The target was an alcohol dehydrogenase-like C-terminal domain-containing protein from Brevibacterium.

Target sequence: MAGTASIGLVREAALRPGETIVVGSASGAVGTAIVRLAAVMGARVVAGASTGDEHWVSDCGADLVIDKHAPDYYMQVERAAPRGVDVWWDASGDDDFEKSVPLLAHGARVIVMAGMQSSPRVPINQLYTRDASVLGFAISNASAADLAEAAKVINQMLATGRLKGRVGATFHLAEAADAHRALEAGGVYGRLLIVP

Starting antibody Fv, numbered sequentially along each chain: VH: QVQLQQPGAELVQPGTSVRLSCKASGYTDTSRFMHWVKQRPGQGLEWIGEISLVTDNTNYNEKFKTKATLTVDKSSSTAYMQLSSLTSEDSAVYYCTRGSPRELAFAYWGQGTLVTVSA VL: DIQMTQSPASLSASVGETVTITCRASGNIKGDFAWYQQKQGKSPQLLVYNVDDLEDGVPSRFSGSESGTQYSLKINSLQPEDFGSYYCQHSDFFTWTFGSGTKLELK

Here is the predicted structure of the unmutated complex.
Amino acid sequence: MAGTASIGLVREAALRPGETIVVGSASGAVGTAIVRLAAVMGARVVAGASTGDEHWVSDCGADLVIDKHAPDYYMQVERAAPRGVDVWWDASGDDDFEKSVPLLAHGARVIVMAGMQSSPRVPINQLYTRDASVLGFAISNASAADLAEAAKVINQMLATGRLKGRVGATFHLAEAADAHRALEAGGVYGRLLIVP
Amino acid sequence: QVQLQQPGAELVQPGTSVRLSCKASGYTDTSRFMHWVKQRPGQGLEWIGEISLVTDNTNYNEKFKTKATLTVDKSSSTAYMQLSSLTSEDSAVYYCTRGSPRELAFAYWGQGTLVTVSA
Amino acid sequence: DIQMTQSPASLSASVGETVTITCRASGNIKGDFAWYQQKQGKSPQLLVYNVDDLEDGVPSRFSGSESGTQYSLKINSLQPEDFGSYYCQHSDFFTWTFGSGTKLELK
Repeated sequence: MAGTASIGLVREAALRPGETIVVGSASGAVGTAIVRLAAVMGARVVAGASTGDEHWVSDCGADLVIDKHAPDYYMQVERAAPRGVDVWWDASGDDDFEKSVPLLAHGARVIVMAGMQSSPRVPINQLYTRDASVLGFAISNASAADLAEAAKVINQMLATGRLKGRVGATFHLAEAADAHRALEAGGVYGRLLIVP
Repeated sequence: QVQLQQPGAELVQPGTSVRLSCKASGYTDTSRFMHWVKQRPGQGLEWIGEISLVTDNTNYNEKFKTKATLTVDKSSSTAYMQLSSLTSEDSAVYYCTRGSPRELAFAYWGQGTLVTVSA
Repeated sequence: DIQMTQSPASLSASVGETVTITCRASGNIKGDFAWYQQKQGKSPQLLVYNVDDLEDGVPSRFSGSESGTQYSLKINSLQPEDFGSYYCQHSDFFTWTFGSGTKLELK
């Protein structure tokens, strides 16, 4: 999961410190990895999560957690992102582009990686007038160079203690399961720190 | 720089409605939201609500939910607040205000419109 | 909702004195905490945001601080132009709440 988050945030989104990212479905394995990495990269993190997961996602580093099933979810996101959203990544593939695209900042990047049965309508006029991009990737297509760069980013963050400083209490049982699933996927993302 | 222009004064009769305007101009790297604040003579500041200049989404202080209606004309970059069923309690200065890109706090203020509800 | 109790309601001081205005929050603050100055007949002006960051152009004699749920604005070495009203504000992404204000009068 860490390699997926690194490639999506570094290669595709080119997330910068101070930008606002929306992480949809932040309770899942990919979502929590995105939240952690985005927070360490200095982004302002707005997370969409299932009811009951707010504390877990907040502990991962989200600045605000919004119930993704709230009927006014997208309105709450807009209020949480008063400058607009620079990076939008919903790993579930359930994003409603007619509602999310108007919330994008100029030059925003939307990351898509799921939704095998999804064919959402994209409001083209609102997309290009913001100079925004919709970018897809699959981790299985990542090159050895791409995976090495992701591992380098993670190792730099571990070496500076940034993940360790915030993460010492957040790598509990669920995080160990996430790290284990990443290893089972056959990707070697460098060293992952699992704390007891 | 952002400038927020408001008319100086409105004299209105009880029981009527008034529509206050706030025209935004200047550099627009600011919050997407326009906020409105009420101040009665000799009293403090009350937040009324906000409207997105991009989506028209609104959010109101519950106290003002039936008193104020916020709208925006995107083509002229003008926000409006309509106050309904006016009483003497509505006599006040009304400010429009916006945050800067970095903070929630209100960095940019209009000069305010004095609404006087005549007896 | 977070309630803000601002004190004192009024304060008289001489030029050169140091004064402190406080706001107490009813609970833990999420989001931004700010201070505004309002001179007679003028719009409010932002002084301090994020508890202790000075807005551009605000003199360094102003400073903000926090201790638990108490927030303070300190004005060192008062100048004649510092008289007026001061308001604290808590803000989050959904609500903005002002304190009741402090009128600072110069002797």

All structures and binding effects described here were computed rather than measured.

The first step was heavy-chain E103G, in CDR-H3, where the glutamate had no lasting contact with the target. The substituted binder was predicted to bind more readily and became the parent sequence. Glycine made no lasting contact either, so any benefit was probably indirect, perhaps through greater backbone freedom or the removal of an unpartnered charge.

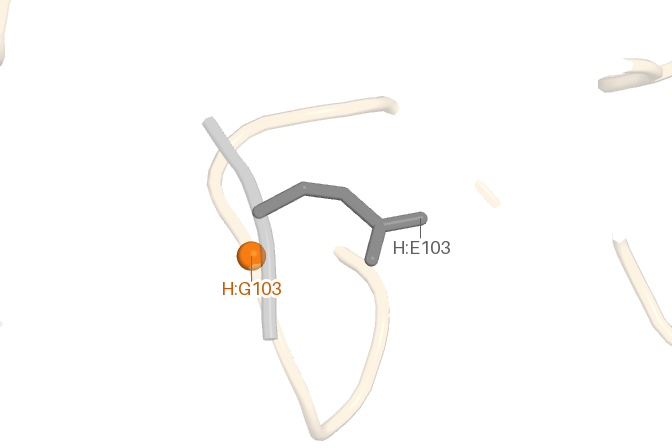
Heavy-chain E103G, with the old side chain gray and the new one orange; target residues, blue in close-ups, are too distant to appear here. Each close-up shows one of several predicted models, with close polar atoms joined by dashes; some don't hold up in repeat predictions, and the text doesn't count them.

Heavy-chain G99I replaced a CDR-H3 glycine that did not engage the target. The model expected binding to rise, and the substitution was kept. Isoleucine rested against target P82, while neighboring heavy-chain S100 gained a backbone hydrogen bond to target R83. The branched hydrocarbon probably both covered the proline ring and steadied the antibody loop.

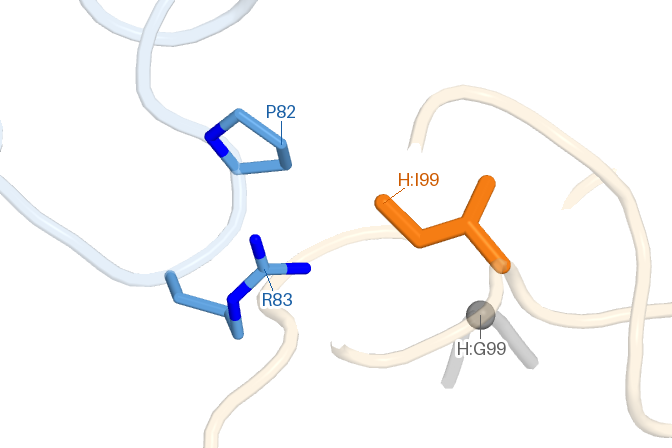
Heavy-chain G99I with target P82 and R83.

Heavy-chain L104M altered a CDR-H3 leucine that also lay against target P82. Predicted binding was about equivalent to that of the parent sequence, which was retained. Methionine made the same contact, apparently exchanging one nonpolar surface for another.

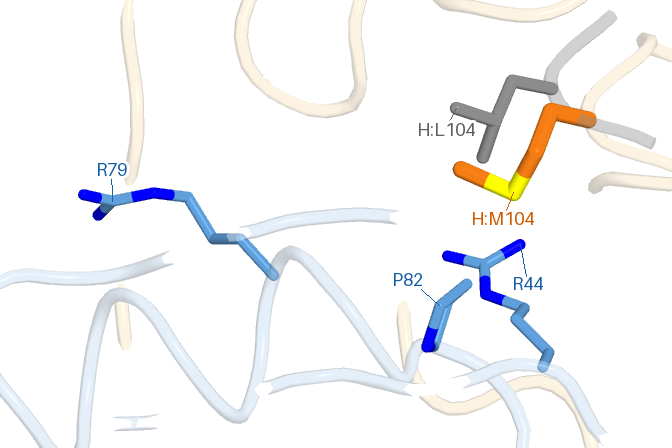
Heavy-chain L104M with target R44, R79 and P82.

Heavy-chain R32K fell in CDR-H1. The arginine nestled against target E78, P82 and L103, formed a salt bridge with E78 and hydrogen-bonded to the backbone of P102, despite the nearby positive charge of target R130. Its own backbone bonded to that of P82. The prediction was a large loss of affinity, and lysine was rejected. No reliable bound arrangement emerged, suggesting that charge alone could not replace the flat guanidinium group and its ability to donate hydrogen bonds in several directions.

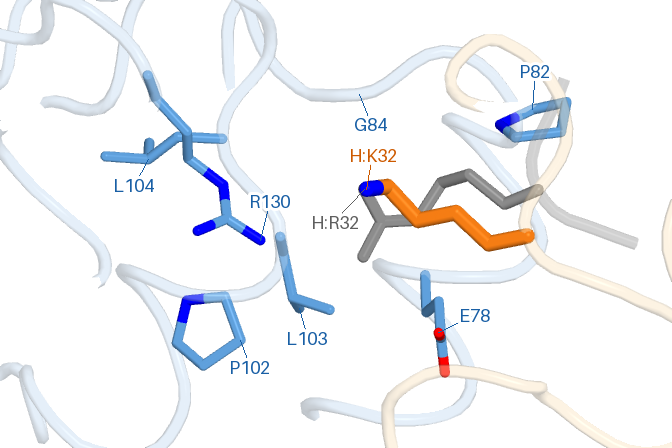
Heavy-chain R32K with target residues including E78, P82, P102, L103 and R130.

Light-chain F94N replaced a CDR-L3 ring lying across target L64, Q76 and R79. The variant was predicted to bind much as before and was not adopted. Asparagine gave up the packing but hydrogen-bonded to R79, which may have compensated.

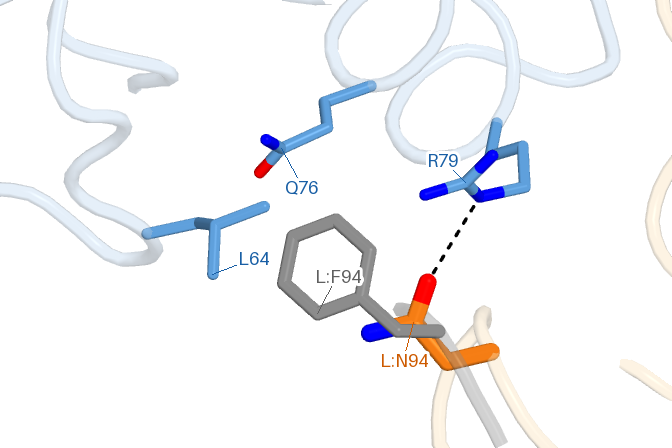
Light-chain F94N with target L64, Q76 and R79.

Heavy-chain P101F changed a CDR-H3 proline whose backbone hydrogen-bonded to target R83. Binding was expected to fall, so proline stayed. Phenylalanine preserved that bond and added no contact. The cost may have come from losing proline's restraint on the loop.

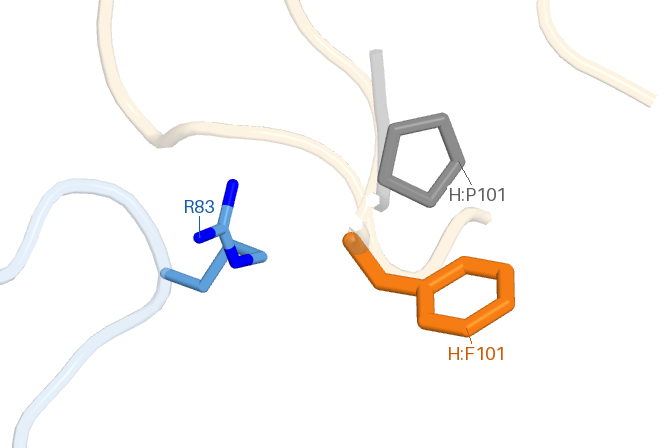
Heavy-chain P101F with target R83.

Heavy-chain T58I involved a CDR-H2 threonine that only grazed target M75 and R79. The modelled binding matched that of the parent sequence, which stood unchanged. Isoleucine merely brushed M75, so its added hydrocarbon seemed to find little to bury against.

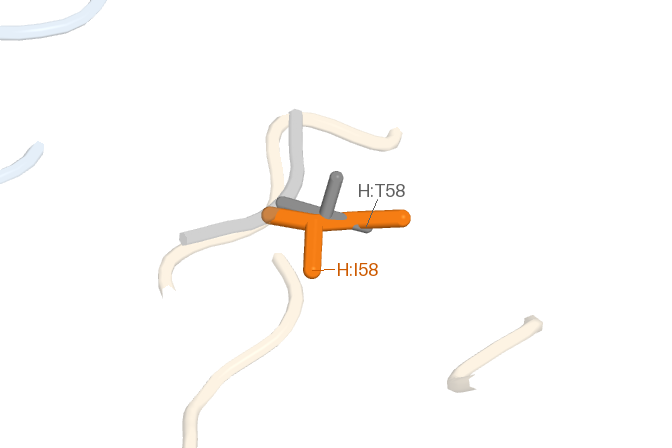
Heavy-chain T58I, with no target residue near enough to be drawn.

Heavy-chain F33M replaced a CDR-H1 ring that spanned E78 and R79 on a target helix and P82 in the following loop. The substitution was predicted to reduce affinity and was discarded. Methionine reached only P82, and heavy-chain P101 lost its backbone bond to target R83. A narrow, flexible side chain apparently could not cover the same surface as a broad ring.

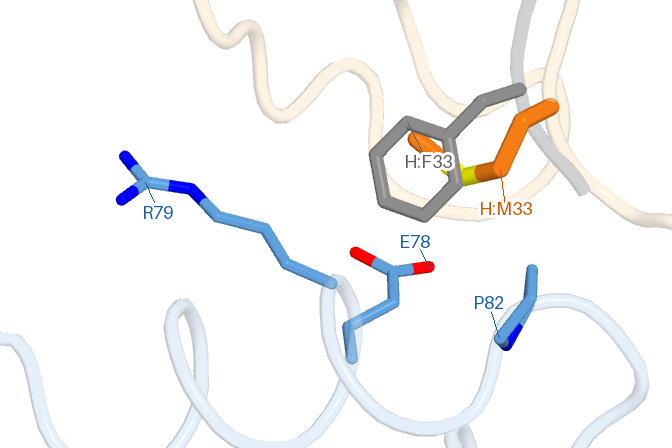
Heavy-chain F33M with target E78, R79 and P82.

Heavy-chain L104D put an acid in place of the leucine resting on target P82. The resulting binder was predicted to bind more readily and became the parent sequence. Aspartate gave up the proline contact and formed salt bridges with target R44 and R83. Heavy-chain I99 now also lay against R83 and light-chain F93 against target D63, although heavy-chain P101 lost its bond to R83. Since methionine had changed little here, the gain probably came from pairing a negative charge with the nearby arginines.

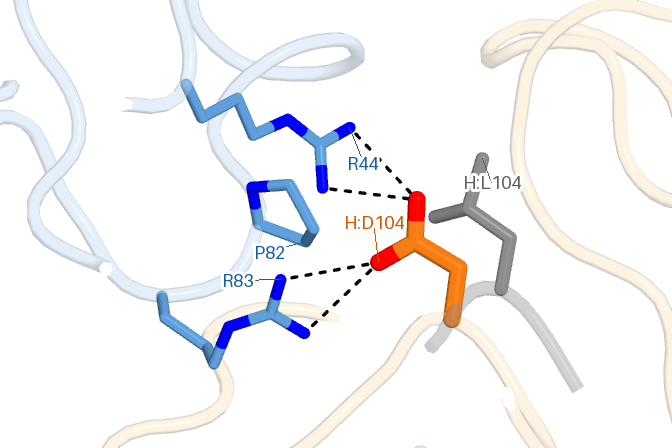
Heavy-chain L104D with target R44, P82 and R83.

Heavy-chain S52K replaced a CDR-H2 serine that hydrogen-bonded to target E78. The model expected binding to fall sharply, and serine was retained. The complex could not be modelled with confidence. Although lysine complements glutamate in charge, it was probably too long for a space shared with heavy-chain T55 and N57, which also bonded to E78.

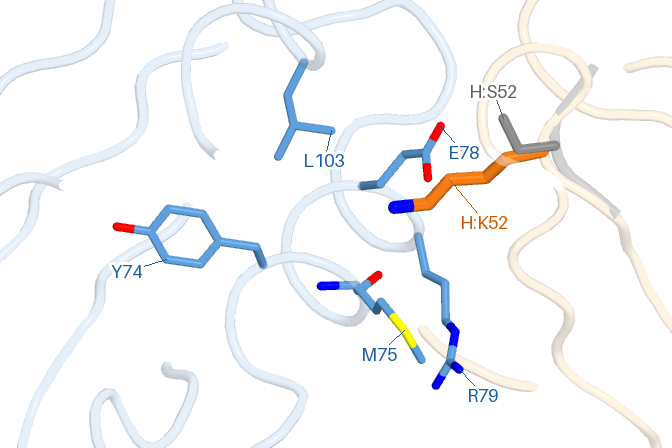
Heavy-chain S52K, laid onto the earlier design's pose, with target Y74, M75, E78, R79 and L103.

Heavy-chain P101V revisited the proline, which by then only skimmed target R83. Predicted binding was looser than for the parent sequence, so valine was set aside. It packed against R83 and restored the backbone hydrogen bond, but heavy-chain I99 lost its contact with R83 and light-chain F93 its contact with target D63. As with phenylalanine, the result suggested that proline's value lay in shaping the loop.

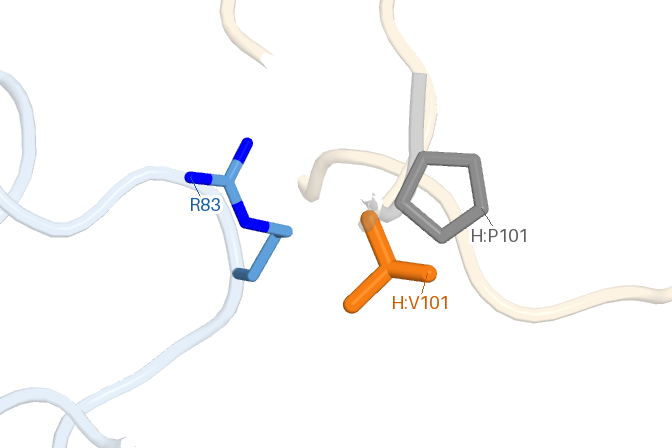
Heavy-chain P101V with target R83.

Heavy-chain I99G removed the side chain then lying against target P82 and R83. This reversion was predicted to reduce affinity greatly, and isoleucine remained. Glycine made no sustained contact, and the effects reached CDR-H2: heavy-chain N57 lost hydrogen bonds to target R79 and the M75 backbone, and heavy-chain T58 lost its backbone bond to R79. Heavy-chain N59 gained a bond to R79, evidently not enough to compensate. Isoleucine therefore seemed to help seat the wider interface.

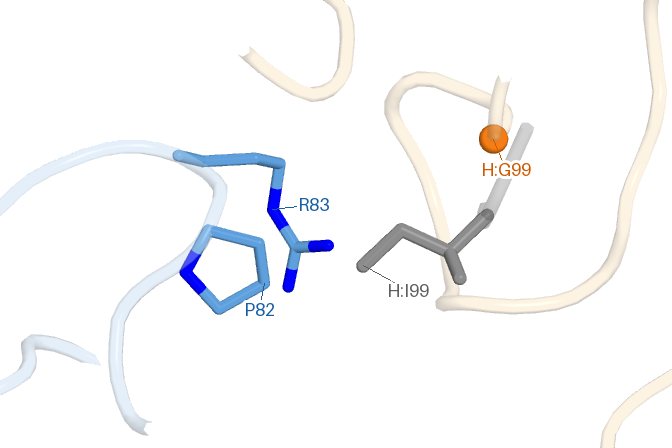
Heavy-chain I99G with target P82 and R83.

Heavy-chain T30I changed a CDR-H1 threonine at the fringe of target P82 and R83. The variant was predicted to bind less readily and was not kept. Isoleucine remained just as peripheral, while heavy-chain I99 lost its contact with R83, a possible indirect cause.

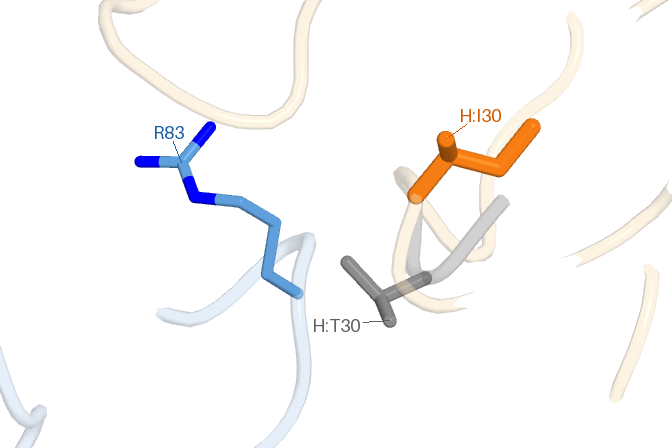
Heavy-chain T30I with target R83.

Heavy-chain T30K placed a positive charge at the same lightly touching position. Binding was expected to hold, and the parent sequence was retained. Lysine likewise only grazed target P82 and R83. Its flexible tip may have stayed in solvent, which would suit a polar residue better than isoleucine.

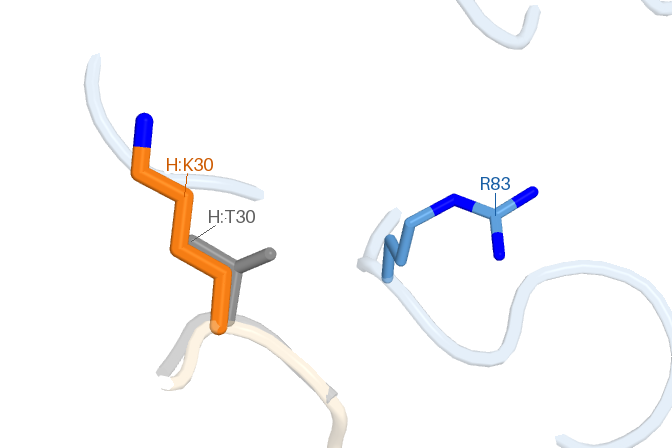
Heavy-chain T30K with target R83.

The best design overall carried heavy-chain E103G+G99I+L104D. It had a confidently modelled interface and was predicted to bind far better than the starting antibody.

Final sequence: VH: QVQLQQPGAELVQPGTSVRLSCKASGYTDTSRFMHWVKQRPGQGLEWIGEISLVTDNTNYNEKFKTKATLTVDKSSSTAYMQLSSLTSEDSAVYYCTRISPRGDAFAYWGQGTLVTVSA VL: DIQMTQSPASLSASVGETVTITCRASGNIKGDFAWYQQKQGKSPQLLVYNVDDLEDGVPSRFSGSESGTQYSLKINSLQPEDFGSYYCQHSDFFTWTFGSGTKLELK

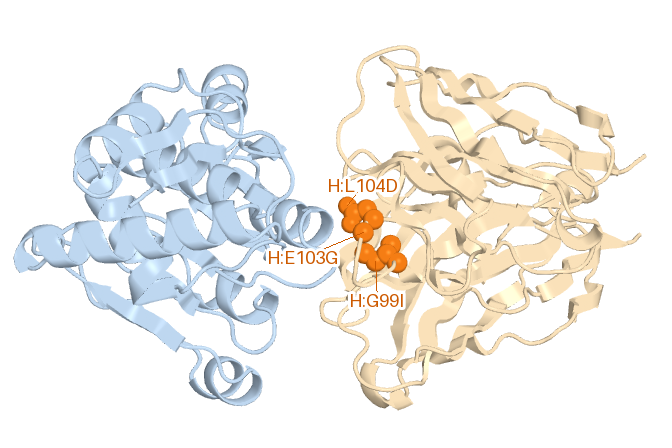
The whole final complex, with the target pale blue, the binder pale orange and the side chains that differ from the start as orange spheres.

The predictions favored a binder centered on target E78, R79, P82 and R83. Around E78, this meant arginine at heavy-chain 32 and a small hydrogen-bonding residue at 52, supported by heavy-chain T55 and N57. Target P82 suited nonpolar cover from an aromatic ring at heavy-chain 33 and isoleucine at 99, while target R44 and R83 suited an acid at heavy-chain 104. Proline at heavy-chain 101 and glycine at 103 were preferred, probably for loop shape, and the glycine backbone ultimately bonded to R83. Light-chain F93 and F94 covered the region around target L64, though position 94 tolerated asparagine. The peripheral substitutions at heavy-chain 30 and 58 offered no gain. On the heavy chain, the predictions argued most strongly against lysine at 32 or 52 and glycine at 99, and also against methionine at 33, isoleucine at 30, and phenylalanine or valine at 101.